Client: The most distinctive residue of this site is a glutamate lying among hydrophobic side chains on the target's strands. The target is a Bacillota protein containing a bacterial transcription activator effector binding domain.

Target sequence: MSAFAVLGKEDSTQNTNKDWIQRLWKDFNEHSVEISQLALRDEQGNLAGFWGAMTNFDRTFQPWGNHLTEGYYLAGVQVPIETEAPEGWTKWIIPAFDYLYVPVGGDPSEVLRMGLDEIKKQGLTLAGAIQEFYCPQKNSEMFLFFPVC

Starting three-helix minibinder, our first reference: SEDYLEDLEEAAEELEEDVKEVREEVKESGGDKEDFIKGLQELIEKAIKEGRNFLVAIYRFFILYYLLNN

Here is the predicted structure of the unmutated complex.
């Protein structure tokens, strides 16, 4: 998958407020009309999707540091890669990776292990931070994306 | 990279055990799907208190799945 852009609201594990990720999505949703015209769409008008994106504090798109306790989170929508972020919004460019992606369908409690087991089964290596993907226009499809090499 | 994999495997095991426990508690109480979602919200509160921010992200994503597919 080529590098792609996500436009959204950023916060980090340094936020001490309870449930800061839920609050971040609430902030994104309450203000999303400000950037809805910037969202990437196909020729049929379908959104490319929403991302709960994650990167380490060095911003190298590696897993959160200190045993998965430290990093950045972006709640956002996929945009064309050349999009300029308006004031109050943050754009991440997620680098090119190959991905294994696992649907959350069936038993969501196993989705993380299913992805890790498939990486091992194929003899691959985790190449970056796991990403959360959501596209409501495609029957509410939800996936964990595992960057691999 | 191998350290990250071990951390993720431990997170996966914890996630599976905690969700299984919530399912068992809901089943024993005769609860429904809304009680299960409440159980996931309690897991989020526990994860927040323990500083397990990655699990917070995963549990919130699961709650979204249940709300959209039911």
């Amino acid at each position: 998958m080529s590098a792609f852009a996500v436009l959204g609201k950023e916060d980090s594990t340094q936020n001490t407020n309870k449930d800061w990720i839920q609050r971040l999505w609430k902030d994104f949703n309450e203000h999303s009309v400000e950037i809805s015209q910037l969202a990437l769409r196909d020729e049929q008008g379908n959104l490319a999707g929403f991302w709960g994106a994650m990167t380490n504090f060095d911003r190298t798109f590696q897993p959160w540091g200190n045993h998965l306790t430290e990093g950045y989170y972006l709640a956002g929508v996929q945009v064309p890669i050349e999009t300029e972020a308006p004031e109050g919004w943050t754009k991440w460019i997620i680098p090119a990776f190959d991905y294994l992606y696992v649907p959350v369908g069936g038993d969501p409690s196993e989705v993380l292990r299913m992805g890790l087991d498939e990486i091992k089964k194929q003899g691959l290596t985790l190449a970056g931070a796991i990403q959360e993907f959501y596209c409501p226009q495609k029957n509410s499809e939800m996936f964990l994306f595992f960057p691999v090499c | 990279s191998e350290d990250y994999l071990e951390d993720l495997e431990e997170a996966a095991e914890e996630l599976e055990e905690d969700v299984k426990e919530v399912r068992e508690e809901v089943k024993e109480s005769g609860g429904d799907k809304e009680d299960f979602i409440k159980g996931l919200q309690e897991l989020i509160e526990k994860a927040i208190k323990e500083g397990r921010n990655f699990l917070v992200a995963i549990y919130r994503f699961f709650i979204l799945y249940y709300l959209l597919n039911n």

Consultant: Every structure and change in binding here is computed, not measured. Substituted residues are the binder's, and the partners they touch are the target's.

Client: Take Y4F+V56M+L68A. Tyr4 rests on Pro63, Val56 grazes Ile21, and the binder's Leu68 meets Tyr134 and Ser140.

Consultant: The modelled interface holds steady, so the reference stays. Phe4 keeps Pro63, Met56 reaches Trp20 and Ile21, and Ala68 loses Ser140. Gains and losses may cancel.

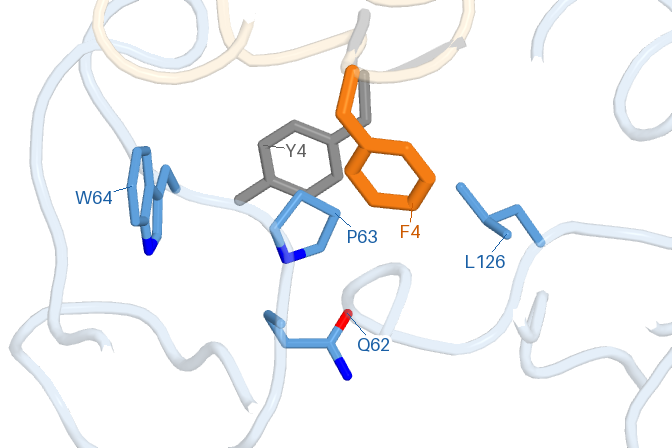
Y4F near the target's Pro63 and Trp64, with the old side chain gray, the new one orange and target residues blue. These views use one predicted model apiece and draw its polar contacts as dashes; a bond that most other predictions lack is treated as absent in the text.

Client: And E9D+A11V+I58V? Glu9 pairs with Lys120, Ala11 skims the target's Leu68 and Leu112, and Ile58 touches Leu144.

Consultant: Predicted binding is essentially unchanged. Asp9 preserves the salt bridge, and Val11 settles against Leu112, perhaps offsetting Val58's loss of Leu144.

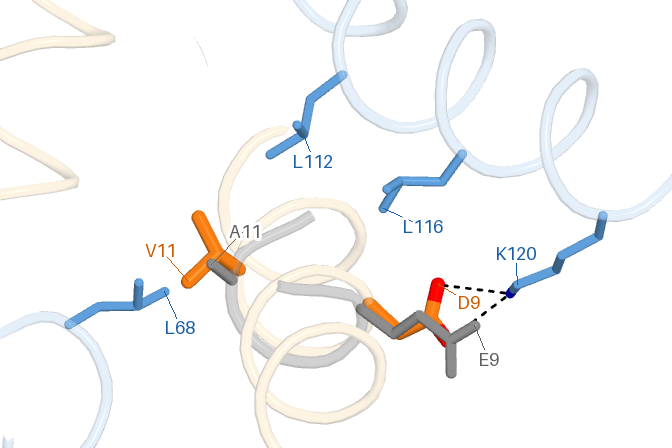
E9D and A11V beside the target's Leu112, Leu116 and Lys120.

Client: What about S1R+R60Y+F62Y? Ser1 has no stable partner, Arg60 lies against Ile21 and Gln22, and Phe62 covers Pro108, Ser109 and Val111.

Consultant: This mutant is predicted to bind far more weakly. Arg1 stays free and Tyr60 adds Trp25, but Tyr62 retains only Pro108. Its hydroxyl may fit poorly near nonpolar Val111.

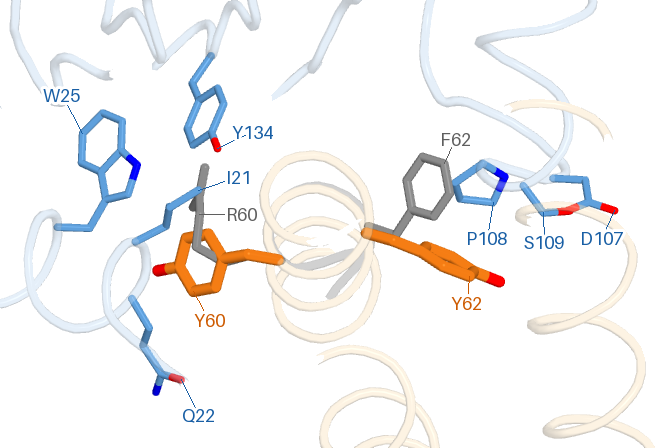
R60Y and F62Y with the target's Ile21, Gln22, Trp25 and Pro108.

Client: How about A57F+F61L+F62N? Ala57 brushes Ile21, Tyr73 and that glutamate, Glu132. Phe61 nestles among Val104, Glu132, Phe133, Met142, Phe143 and Leu144, while Phe62 covers the Pro108 patch.

Consultant: The modelled interface deteriorates sharply. Phe57 fills in against its neighbours and Met54, but Leu61 keeps only Val104, Met142 and Leu144. Asn62 hydrogen-bonds to Ser109's backbone yet loses Val111. Removing both rings probably costs too much hydrophobic contact.

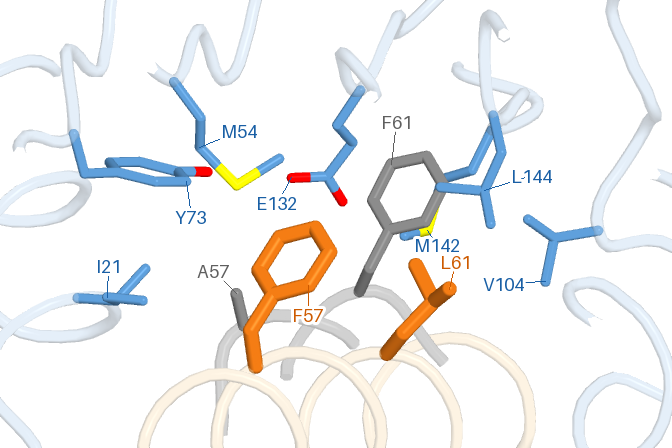
F61L and A57F among the target's Tyr73, Val104, Glu132 and Met142.

Client: F54V+A57L+F61H changes the same small alanine and pocket ring, plus Phe54, which sits against the target's Met54, Trp64 and Leu68.

Consultant: It is predicted to impair binding severely. Val54 holds only the target's Leu68, though Leu57 reaches Trp64. His61 hydrogen-bonds to Glu132 and Tyr134 but abandons Val104 and Leu144, suggesting that polar bonds replace this packing poorly.

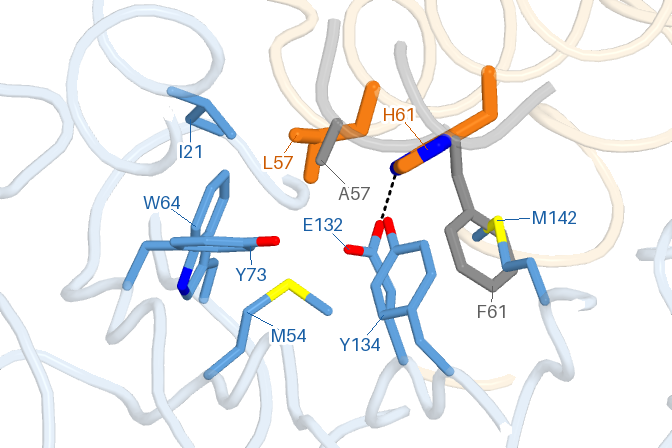
F61H and A57L near the target's Trp64, Glu132 and Tyr134.

Client: And L5I+E16Y+F54S? Leu5 grazes Leu116 and Lys120, Glu16 pairs with Arg113, and Phe54 occupies the Met54 patch.

Consultant: It is predicted to bind much more weakly. No reliable binding arrangement emerges, so new contacts are unknown. Losing both a salt bridge and an aromatic anchor is a plausible cause.

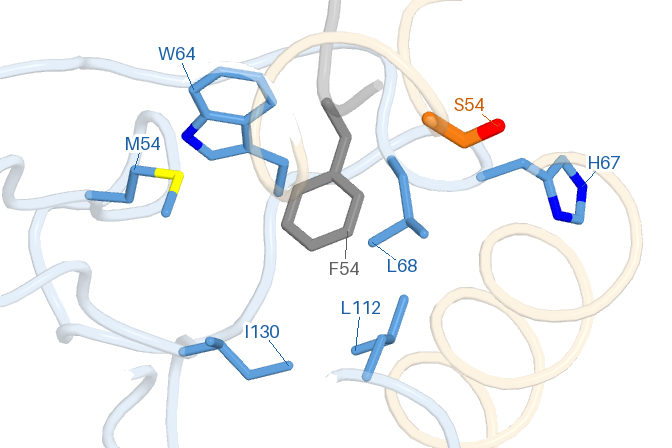
F54S, overlaid on the reference's pose, by the target's Met54, Trp64 and Leu68.

Client: Then L8D+E16D+V19A, on the first helix. Leu8 lies among the target's Leu68, Leu116 and Ile130, Glu16 meets Arg113, and Val19 touches Ser109.

Consultant: These are predicted to diminish binding greatly, and the binder's placement is again uncertain. I suspect Asp8, since burying a charge among hydrophobic side chains is costly.

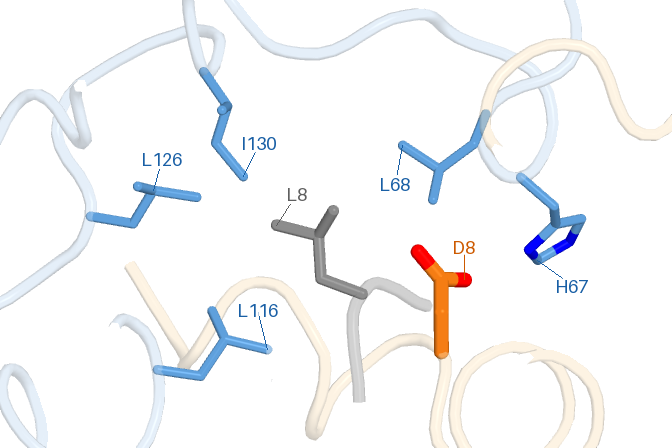
L8D, overlaid on the reference's pose, among the target's Leu68, Leu116 and Ile130.

Client: What of E16D+F61L+L68I? The old partners are, respectively, Arg113, the pocket around Met142, and Tyr134 with Ser140.

Consultant: The modelled interface deteriorates markedly. Asp16 still pairs with Arg113, but Leu61 loses Phe133 and Phe143 while gaining Tyr134, and Ile68 makes only glancing contact. Looser packing along the binder's third helix may be responsible.

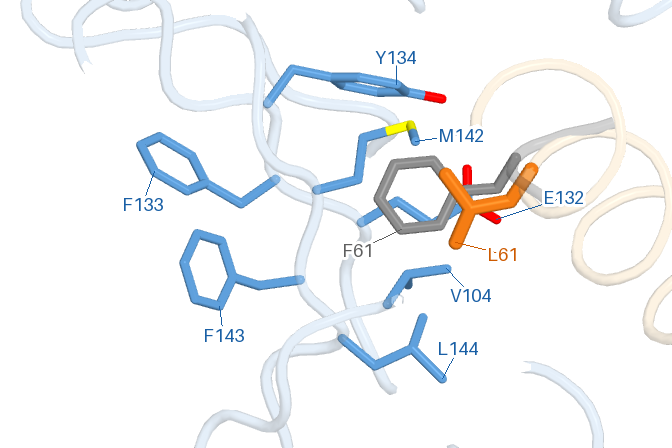
F61L with the target's Phe133, Tyr134, Met142 and Phe143.

Client: And L8F+E13P+F61L? Leu8 and Phe61 occupy their hydrophobic sites, and Glu13 forms a salt bridge with Arg113.

Consultant: This one is predicted to bind more weakly. Phe8 adds Pro63 and Leu126, but Leu61 again misses Phe133 and Phe143. Pro13 forfeits the salt bridge and may distort the helix.

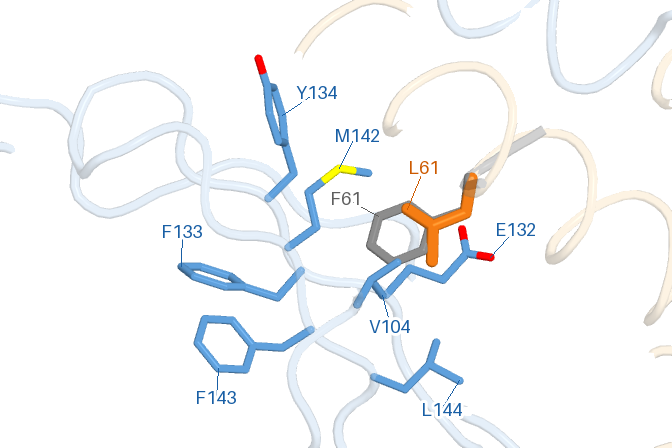
F61L amid the target's Val104, Glu132, Met142 and Leu144.

Client: Consider E13L+L15Y+L68I. Glu13 pairs with Arg113, Leu15 touches Ser109, and the binder's Leu68 meets Tyr134 and Ser140.

Consultant: It is predicted to impair binding substantially. Tyr15 hydrogen-bonds to Pro108's backbone, Ile68 keeps both partners, and Leu13 has none. The lost salt bridge may matter, but the contacts hardly explain so large a drop.

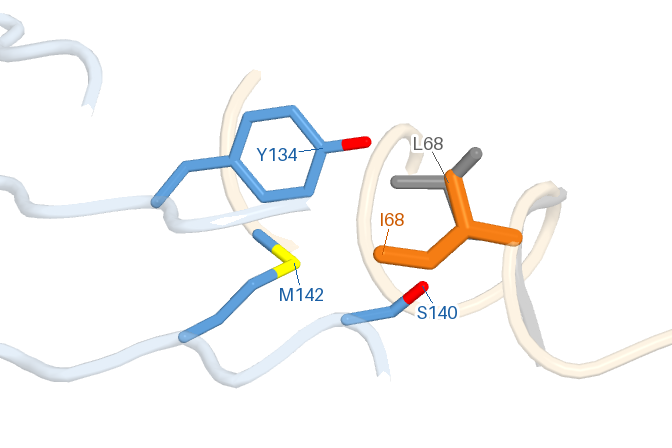
L68I beside the target's Tyr134, Ser140 and Met142.

Client: How does E42K+I44R+R60Q fare? Glu42 has no lasting contact, Ile44 skims Asp19, and Arg60 rests on Ile21 and Gln22.

Consultant: The modelled interface improves, and this mutant becomes the reference. Arg44 forms a salt bridge with Asp19 and a hydrogen bond to Gln22. Gln60 keeps arginine's partners and Lys42 stays free. The new charge pair is the likeliest reason, though no mutant isolates it.

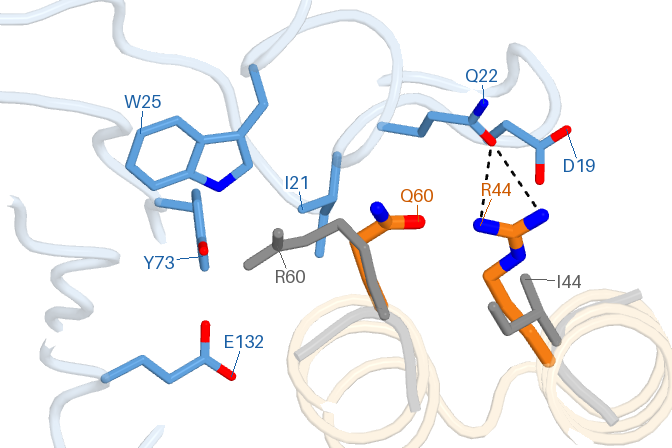
R60Q and I44R near the target's Asp19, Ile21 and Gln22.

Client: From there, L5V+D7R+F62Y? Leu5 brushes Leu116, Asp7 hydrogen-bonds to His67, and Phe62 now contacts Val104, Pro108 and Val111.

Consultant: That is predicted to diminish binding. Val5 stays peripheral, and Arg7 touches His67 without the hydrogen bond. Tyr62 bonds to Pro108's backbone but leaves both valines, again suggesting that this patch prefers a nonpolar ring.

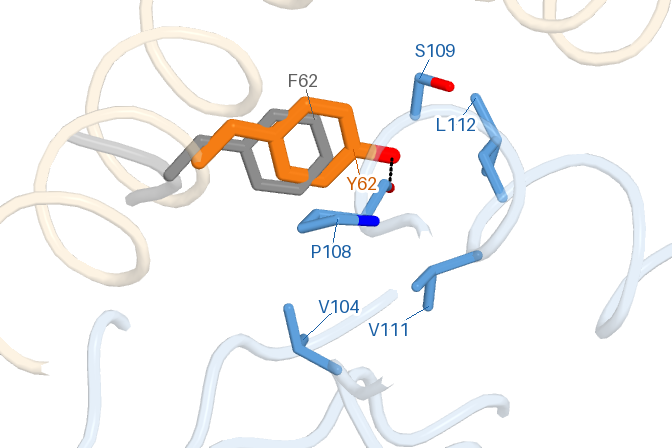
F62Y by the target's Val104, Pro108 and Val111.

Client: And K20Q+A57M+Y65I? Lys20 pairs with Glu110, Ala57 loosely borders Ile21, Met54, Trp64, Tyr73 and Glu132, and Tyr65 lies on Val104, Gly105 and Met142.

Consultant: The mutant is predicted to bind more weakly. Gln20 drops the salt bridge and Ile65 loses Gly105. Met57 fills space, but the binder's Phe54 and Phe61 each lose some contact, possibly through crowding.

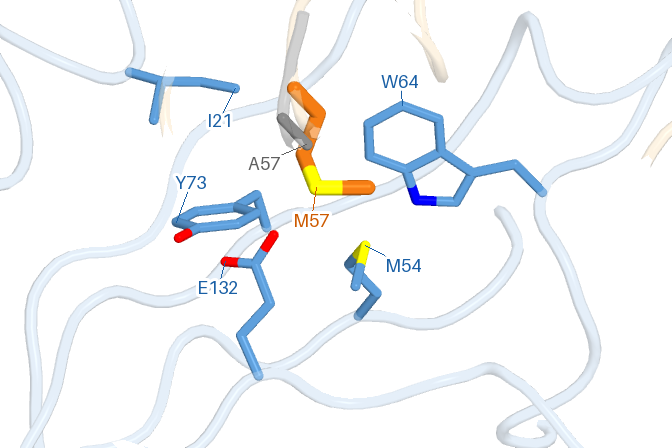
A57M among the target's Ile21, Met54, Trp64 and Tyr73.

Client: What about K20R+F54S+L64F? Lys20 meets Glu110, Phe54 touches the target's Met54 and Leu68, sharing a backbone hydrogen bond with the latter, and Leu64 touches Met142.

Consultant: Here the modelled interface deteriorates badly. Arg20 finds no partner, Phe64 shifts to Trp25 and Tyr134, and Ser54 loses Met54 and the backbone bond. Every mutant shrinking Phe54 suffers heavily, which points to that ring.

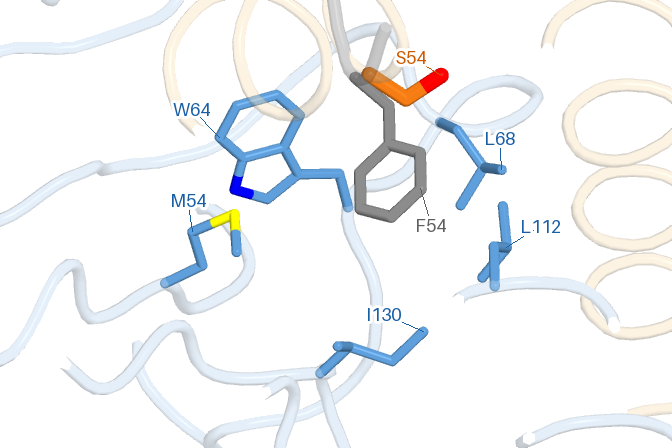
F54S near the target's Met54, Trp64 and Leu68.

Client: And L5E+I48F+L64N? Leu5 grazes Leu116, Ile48 skims Lys18 and Asp19, and Leu64 rests on Met142.

Consultant: Together they are predicted to boost binding, giving a new reference. Phe48 spreads over Thr16, Asn17, Lys18 and Trp20, Asn64 hydrogen-bonds to Tyr134, and Glu5 stays marginal. The binder's Tyr4 also gains a bond to Gly128's backbone. Broader packing and added hydrogen bonds may both contribute.

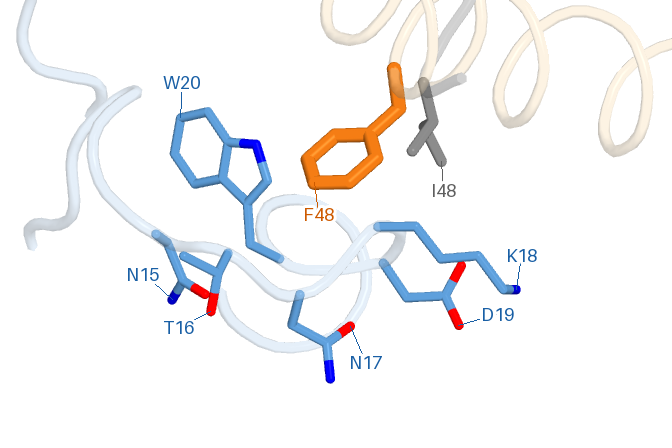
I48F against the target's Thr16, Asn17, Lys18 and Trp20.

Client: Take D3E+N53D+F61M. Asp3 brushes His67, Asn53 touches Thr13, Trp64 and Thr69, bonding to Thr69's backbone, and Phe61 fills its pocket.

Consultant: Predicted binding stays about level, so the reference stands. Glu3 gains a hydrogen bond to His67, while Asp53 loses the one to Thr69. Met61 keeps every partner except Tyr134, including Phe143, which leucine misses. Its length and flexibility may let it substitute for the ring.

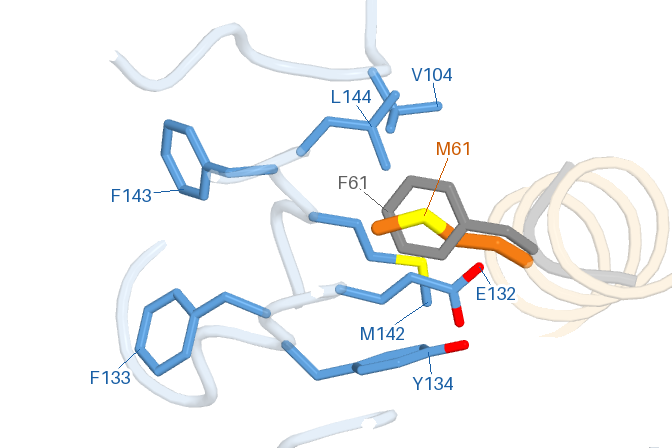
F61M among the target's Val104, Met142, Phe143 and Leu144.

Client: And N53G+A57I+I58F? Asn53 bonds to Thr69, Ala57 borders the hollow by Tyr73, and Ile58 now just grazes Glu132 and Leu144.

Consultant: The modelled interface is much the same. Gly53 gives up its hydrogen bond, while Ile57 meets Ile21, Met54, Trp64 and Tyr73, and Phe58 meets Leu112 and Leu144. Added packing may balance the loss.

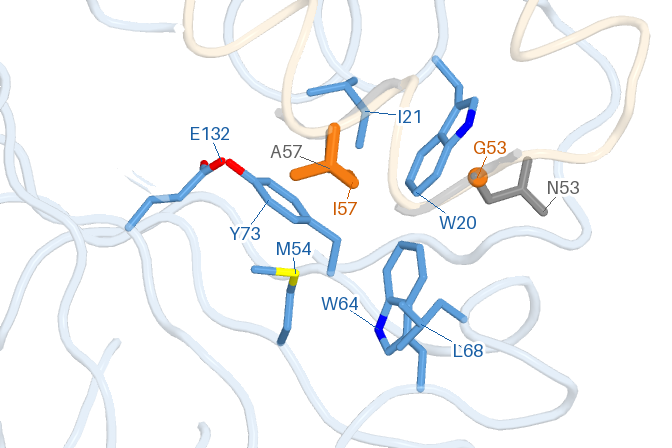
A57I and N53G near the target's Ile21, Trp64 and Tyr73.

Client: Which design comes out best?

Consultant: The reference carrying L5E+E42K+I44R+I48F+R60Q+L64N. It is predicted to bind far more tightly than the start, with a confidently modelled interface.

Final sequence: SEDYEEDLEEAAEELEEDVKEVREEVKESGGDKEDFIKGLQKLREKAFKEGRNFLVAIYQFFINYYLLNN

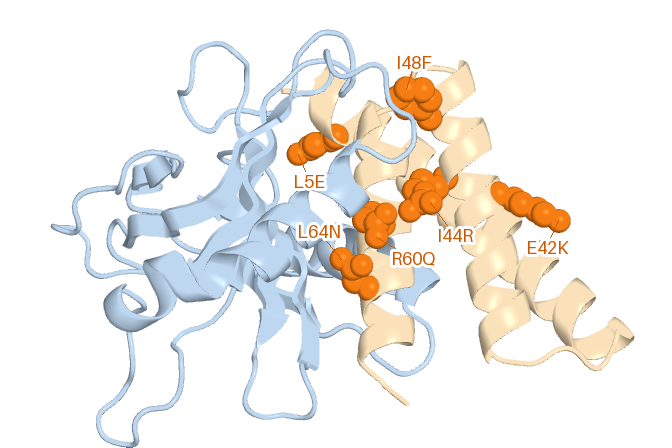
The final complex, with the target pale blue, the binder pale orange and side chains differing from the start as orange spheres.

Client: So what does this target want from a binder?

Consultant: The predictions favor large nonpolar side chains on the third helix: Phe54 against the target's Met54 and Leu68, Phe61 or perhaps methionine in the Met142 pocket, and Phe62 by Pro108, with Tyr65 alongside. On the first helix, they favor hydrophobic Leu8, Asp7 bonding to His67, and acidic side chains facing Arg113 and Lys120. At the rim, they favor Arg44 opposite Asp19, Phe48 against the loop leading to Trp20, and Asn64 bonding to Tyr134.

They argue against shrinking position 54, leucine or histidine at 61, tyrosine or asparagine at 62, aspartate at 8, and removing the charge at 13. Since substitutions always come in groups, each of these preferences is an inference.